# Designing a minibinder against a BFN domain protein from Sulfolobaceae

The surface covered in this run, on a BFN domain-containing protein from Sulfolobaceae, was a patchwork of helices, strands and connecting loops. It mixed greasy side chains with polar and charged ones. The binder was a helical miniprotein of 82 residues.

Target: MSQDNSEELIKVEKVEAFFYPIHGIPTMVLYLEDGREFKMFQIPPEIVIALNRLQEKRDYEELLRGDKRENIYDVLAFSSEIKDQLSKIINRVIINDVNEEYGVYIATVEFKFDGVIIEKQLIPSHAVFLAIVSNRPIYVKKNLVDEQEKQERKSGEDV

Starting binder: QEEKEALEKFLEILKKLLDVAGQKGSGKNYEDLVKYIKEIIEKIEEKVKKGLISEENLKPYVVAFVVLLIIEFLQNNENYYQ

Modelled complex:
Amino acid sequence: MSQDNSEELIKVEKVEAFFYPIHGIPTMVLYLEDGREFKMFQIPPEIVIALNRLQEKRDYEELLRGDKRENIYDVLAFSSEIKDQLSKIINRVIINDVNEEYGVYIATVEFKFDGVIIEKQLIPSHAVFLAIVSNRPIYVKKNLVDEQEKQERKSGEDV
Amino acid sequence: QEEKEALEKFLEILKKLLDVAGQKGSGKNYEDLVKYIKEIIEKIEEKVKKGLISEENLKPYVVAFVVLLIIEFLQNNENYYQ
């Protein structure tokens, strides 16, 4: 097998979003089909709230102290018309690159228009959110997962 | 007639999304977003009137396009990079 793994994709099986209890950092964790995790920190807090409402997780409404005002992500997540239409158009989402200048990940959303795939690059949390709303698959490039795992081991060794 | 009713429902959804987006955006950026969306709606209405595109075939593209515009606006105005 001479195929390098830079183009290999790992499917996401589950997505969780939460605020870390001690520091409150809004975080998204992607649980991968190979048993590994892919983590993204400092995502939009409103995505954490909207995803937890969509997944019927307890206690995020208590954190808001009864504030029932919808944010833009709630409107997108709970509109059946938007969901129905996006499910017809979104093909898949792939976290597939990193912006070396800022050290942030880049995701691609594939839109299918009459069999033509059009790609749009987004912040990964937005791309993942769209995939969840549209019930479409999410992938991460293997090399990004490998590199994140390598960096986490380096941090753990310093402790 | 059905086309007209479907367009009106779409415009109601769009108006709701714009109201929420306006709560998050700056005054100038919000005005530019609203203007851009209005121009797109007008162009879409012209094509439907000319019979170039049926509304049912157009609706998924319009929804996806508007959602992308809103996401793009949010990305340009948020400090979060993941």

All structures and outcomes here came from a structure prediction model, so real binding may differ. Each variant was compared with the parent, meaning the best design up to that point. The model could not place the starting binder on the target with confidence.

## I13K+Q82N

I13K+Q82N was predicted to leave the stability of the complex about the same. The edits put a charge into the binder's first helix and shortened its C-terminal side chain. Neither parent nor variant docked reliably, so there were no contacts to compare.

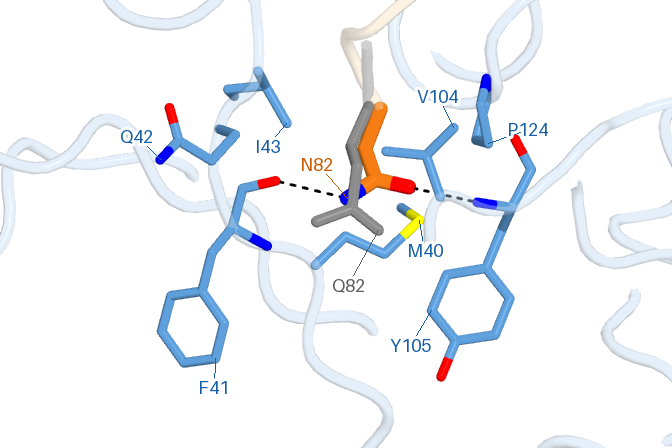
Q82N near target F41, Q42 and Y105, with the old side chain in gray, the new one in orange and target residues in blue. Only one of the repeated predictions is pictured each time, with dashes for its possible hydrogen bonds; the discussion ignores those that don't recur across predictions.

## K16H+Y80R

With K16H+Y80R, predicted stability was again unchanged. Helix 1 traded a lysine for histidine and the C-terminal loop traded an aromatic ring for a positive charge, but the binder's position remained uncertain.

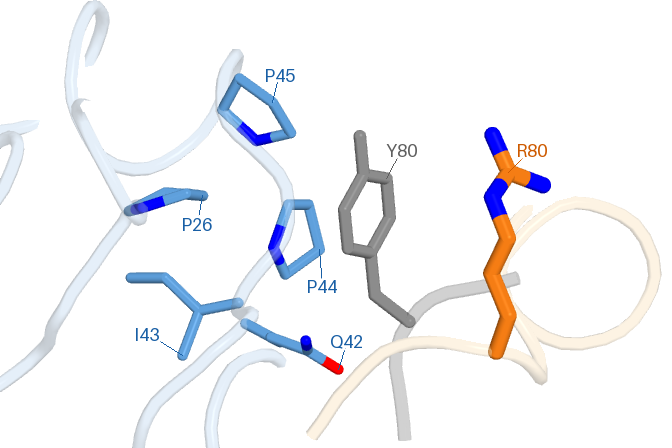
Y80R with target Q42, I43, P44 and P45.

## P60A

P60A made no appreciable difference to predicted stability. Alanine generally suits a helix better than proline, yet this swap in binder helix 3 did not produce a defined interface.

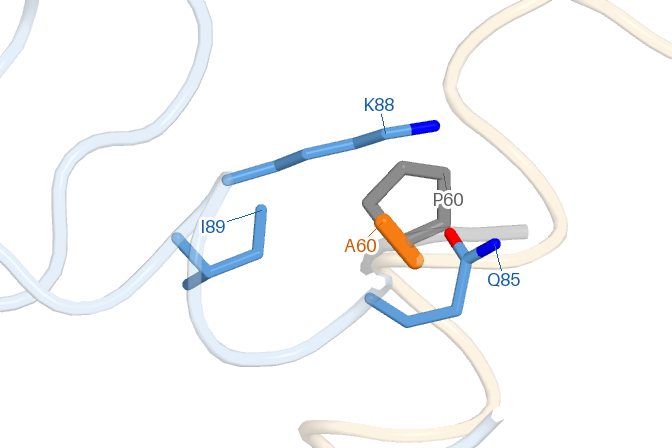
P60A with target Q85, K88 and I89.

## L74F

L74F was predicted to destabilize the complex. It placed a larger, more rigid side chain in helix 3, but with neither design reliably docked, contacts could not explain the loss. The starting design remained the parent.

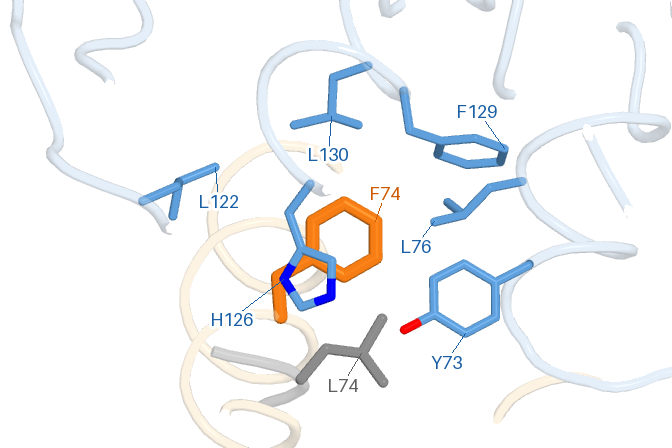
L74F with target Y73, L76, H126 and L130.

## I71L+Q75E+Q82N

The model predicted that I71L+Q75E+Q82N would stabilize the complex, and a defined interface appeared for the first time. In helix 3, binder L71 lay against target H126 and L130, while E75 met target I123. Binder N82 touched target M40 and hydrogen bonded to the backbones of F41 and Y105, as well as to S125.

Hydrophobic packing beside a hydrogen-bonded tail plausibly fixed the binder's orientation. No edit could take sole credit, and Q82N had made no difference when paired with I13K. All three were carried forward.

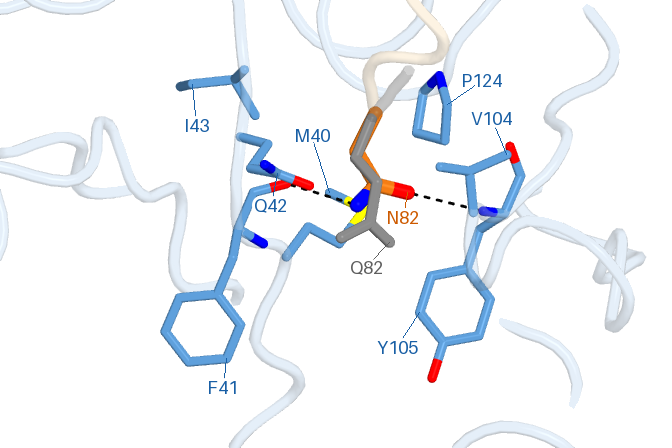
Q82N with target M40, F41, Q42 and Y105.

## V63T+L68T

V63T+L68T was predicted to stabilize the complex further. Both helix 3 positions became more polar and touched less of the target. Binder T63 kept target Q85 and L86 but lost I82, and T68 kept F111 but lost L122.

Elsewhere, binder L17 reached target I82, P60 reached K88 and I70 reached I72, while L74 and N82 gave up some packing. The threonines may have let the helices settle differently, although their individual roles were not separated. This became the parent.

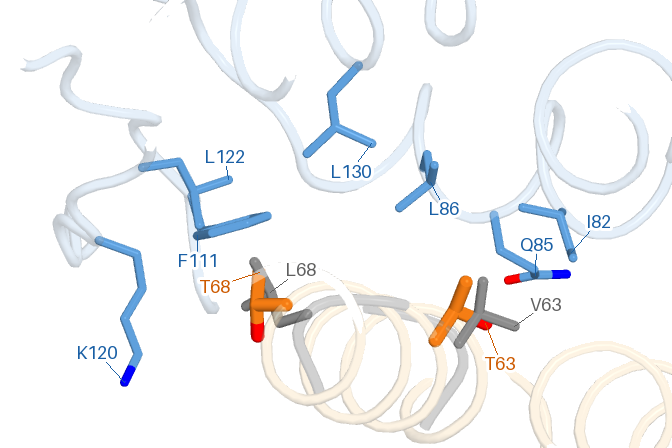
V63T and L68T with target Q85, L86, F111 and L122.

## L71I+E75L

L71I+E75L was predicted to destabilize the complex severely, and the binder lost its defined position. In the parent, binder L71 had nestled against target L122, H126 and L130. E75 had contacted L122, I123 and H126, hydrogen bonding to both H126 and the I123 backbone.

A leucine side chain at 75 cannot make those bonds, and isoleucine at 71 branches closer to the main chain than leucine does. Either could have contributed, and the pair was discarded.

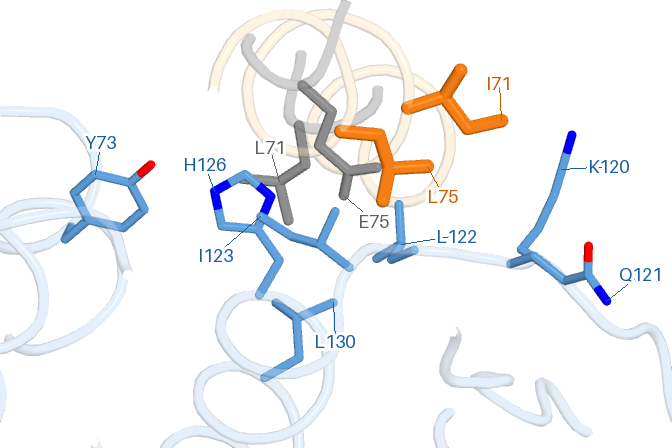
L71I and E75L with target L122, I123, H126 and L130.

## L71M+L74K

Predicted stability held roughly steady with L71M+L74K. Binder M71 reached the same target residues as leucine, suggesting that a flexible hydrophobic chain also fit. L74 had only grazed the target, whereas K74 rested on I72 and Y73, presumably through its hydrocarbon stem. Binder N82 shifted from target I123 and P124 toward M40, F41 and Q42. Neither edit was kept.

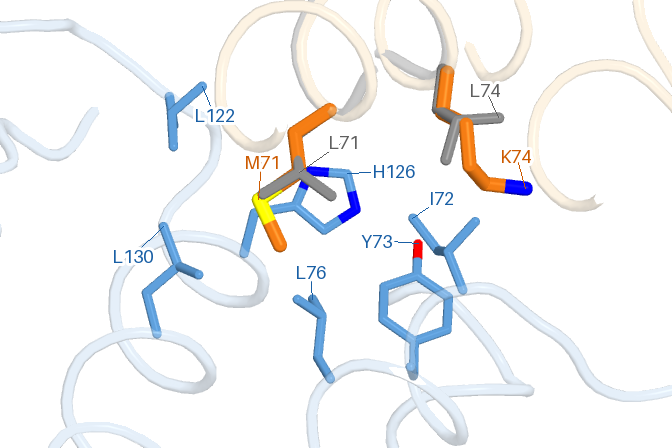
L71M and L74K with target I72, Y73, L122, H126 and L130.

## N82D

N82D was predicted to neither stabilize nor destabilize the complex. The binder's new aspartate preserved the hydrogen bonds to target Y105 and S125 and added contact with I43 and S125. The two side chains are similar in size and both accept hydrogen bonds, which probably explained the tolerance. Asparagine stayed.

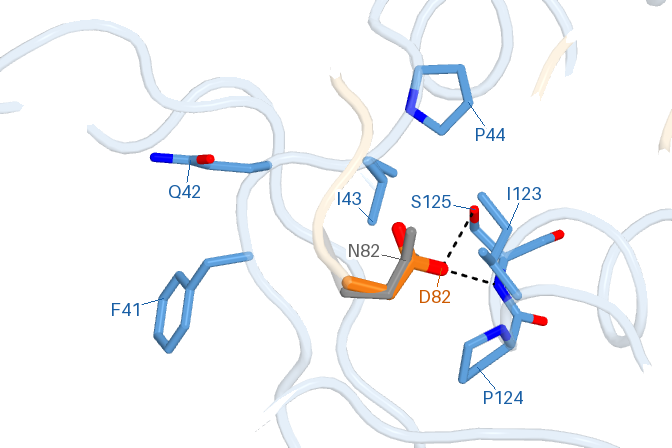
N82D with target I43, I123, P124 and S125.

## Q23E

For Q23E, the prediction was essentially no change in stability. Binder Q23, in helix 1, had only brushed target E70, and glutamate made no lasting contact. Bringing like charges together could have been costly, but this position seemed too peripheral to matter, and the edit was dropped.

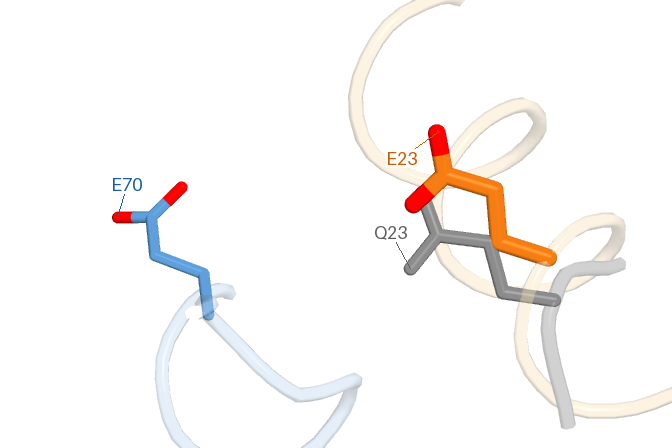
Q23E with target E70.

## I13N

I13N left the complex about as stable as the parent in the model. Binder I13 had touched target E81 and I82, while asparagine retained only E81. Binder T63 picked up I82 and N82 picked up M40, perhaps offsetting the lost hydrophobic contact. The parent was retained.

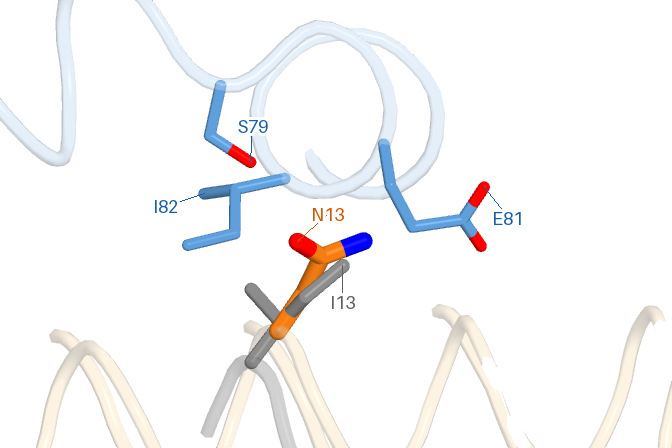
I13N with target S79, E81 and I82.

## I70F+E72I+E75F

A large predicted destabilization followed I70F+E72I+E75F, with no reliable docking left. In the parent, binder I70 had lain against target I72, and E72 had skimmed K120, Q121 and L122. E75 had supplied the hydrogen bonds to I123 and H126.

The variant added bulk and removed both acids. It was the second large loss involving a hydrophobic residue at 75, which pointed to that glutamate's bonds, although other edits accompanied it both times. None of the three was kept.

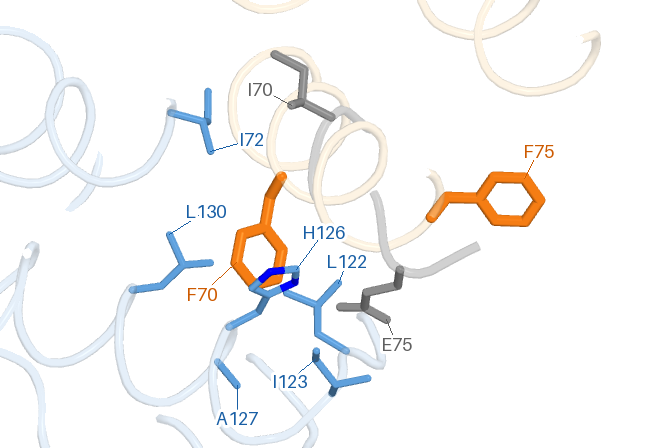
I70F and E75F with target I72, L122, I123 and H126.

## K59L

K59L had little effect on predicted stability. Near the start of binder helix 3, lysine and leucine both leaned on target Q85. The contact apparently did not need a positive charge, and leucine offered no advantage, so lysine remained.

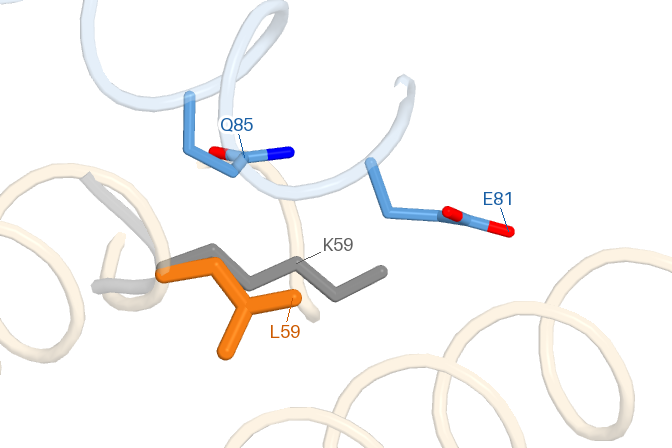
K59L with target E81 and Q85.

## F10L+L74T

F10L+L74T came out about level with the parent in predicted stability. In helix 1, binder L10 added target Q85 to the E81 contact that phenylalanine had made, and T74 rested on I72 and H126 where leucine had been marginal.

Binder K9 gained a salt bridge with target E81, and L14 replaced L17 against I82. However, binder Y81 and N82 lost main-chain hydrogen bonds to target Q42 and Y105, respectively. Gains and losses may have cancelled, and the parent stood.

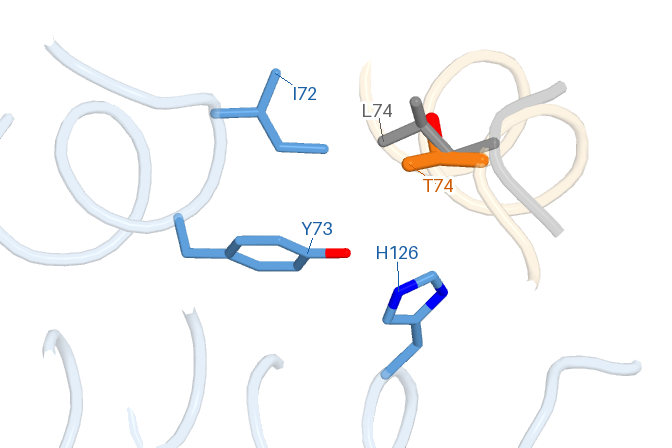
L74T with target I72, Y73 and H126.

## F10R+E56A

F10R+E56A was predicted to destabilize the complex sharply, leaving the binder without a dependable placement. Binder F10 had contacted target E81, while E56 had only a glancing contact with K88.

Arginine might have looked like a natural partner for E81, but it replaced a hydrophobic group that may have helped seat helix 1. The effect of E56A could not be separated from this, and both edits were rejected.

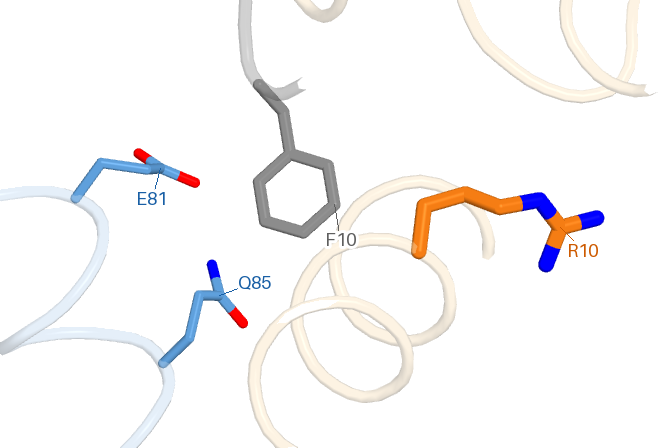
F10R with target E81 and Q85.

## S54K+Y81R

S54K+Y81R was predicted to stabilize the complex. Binder position 54, in a loop, had no persistent target contact before or after. In the tail, binder R81 preserved tyrosine's packing against target Q42 and V104 and its main-chain bond to Q42, then added another hydrogen bond to Q42.

Binder N82 also moved toward target M40, F41 and Q42, though the same shift had brought no gain with L71M+L74K. Arginine's extra bond was a plausible contributor, but an indirect effect of K54 could not be excluded. Both edits entered the parent.

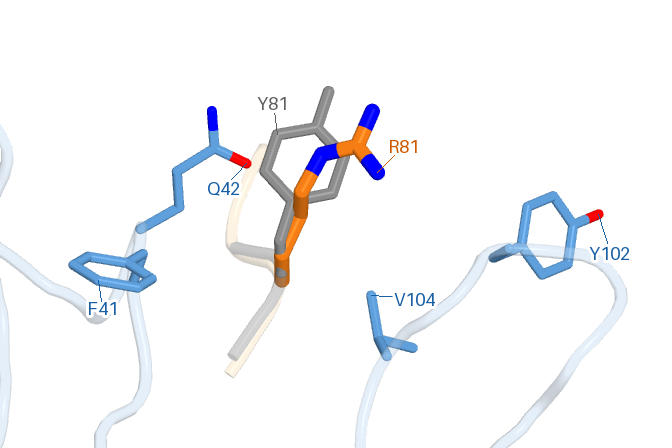
Y81R with target F41, Q42 and V104.

## F10I

On its own, F10I was predicted to stabilize the complex greatly. In this parent, binder F10 touched target E81 and Q85. Isoleucine kept both and also reached the hydrophobic I82. Binder I13 gained target S79, L14 gained I82 and F65 gained F113, outweighing the apparent loss of the V20 contact with target V75 and the E72 salt bridge with K120.

The compact, branched side chain probably let helix 1 sit more snugly. Leucine had not reached I82 when tried alongside L74T in an earlier parent, so shape may have mattered as well as hydrophobicity. F10I was carried forward.

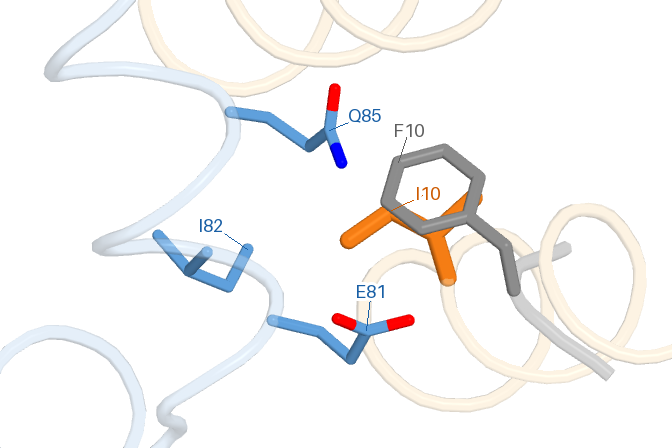
F10I with target E81, I82 and Q85.

## Y61Q+R81M

The model predicted strong destabilization for Y61Q+R81M. Binder Y61, in helix 3, had spanned target I89 and F113, but glutamine reached only F113. Binder M81 retained the contacts that arginine made with target Q42 and V104 in this parent. Farther away, binder I13, L14 and L71 lost target S79, I82 and L122, respectively.

Removing the aromatic ring from a hydrophobic patch seemed the likelier cause, though neither edit was tested alone. Both were discarded.

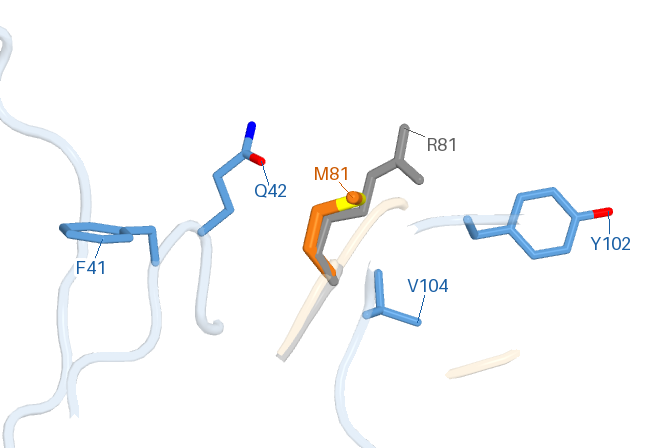
R81M with target F41, Q42 and V104.

## What this target wanted from a binder

The best design carried F10I+S54K+V63T+L68T+I71L+Q75E+Y81R+Q82N. It had a confidently modelled interface and was predicted to form a far more stable complex than the start.

Final binder: QEEKEALEKILEILKKLLDVAGQKGSGKNYEDLVKYIKEIIEKIEEKVKKGLIKEENLKPYVTAFVVTLILEFLENNENYRN

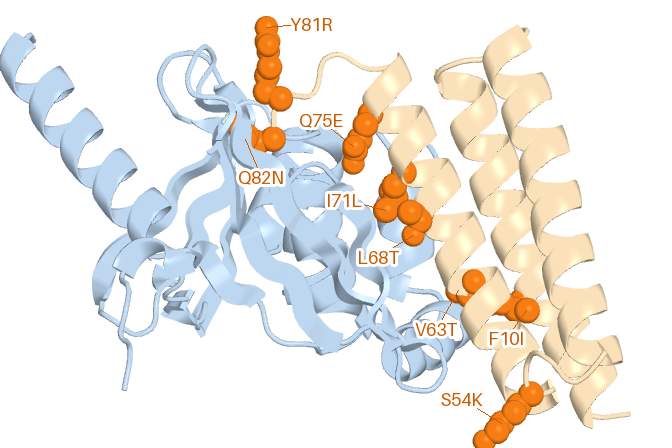
The whole final complex, with the target in pale blue, the binder in pale orange and side chains that differ from the start as orange spheres.

Along binder helix 1, the predictions favored hydrophobic side chains facing the target's helices. Isoleucine at 10, against target I82, had the clearest support from a single edit. Binder I13 and L14 shared that patch, L17 and V20 covered target I72, and K16 and K24 formed salt bridges with target E70 and E46.

In helix 3, they favored keeping the aromatic Y61 over target I89 and F113, threonines at 63 and 68, and leucine or methionine at 71 against target L122, H126 and L130. Glutamate at 75 provided hydrogen bonds to target H126 and the I123 backbone. The tail did well with arginine at 81 beside target Q42 and a short hydrogen bond acceptor, asparagine or aspartate, at 82 near target Y105 and S125. Binder positions 13, 23 and 59 tolerated the substitutions tried, as did 74 with lysine or threonine.

The predictions argued against hydrophobic residues at 75, arginine at 10 and loss of the ring at 61, although each warning came from combined edits. Phenylalanine at 74 was also unfavorable in the starting design. Overall, they favored well-fitted hydrophobic side chains over the target's greasy patches, with polar groups preserved where its backbone offered hydrogen bonds.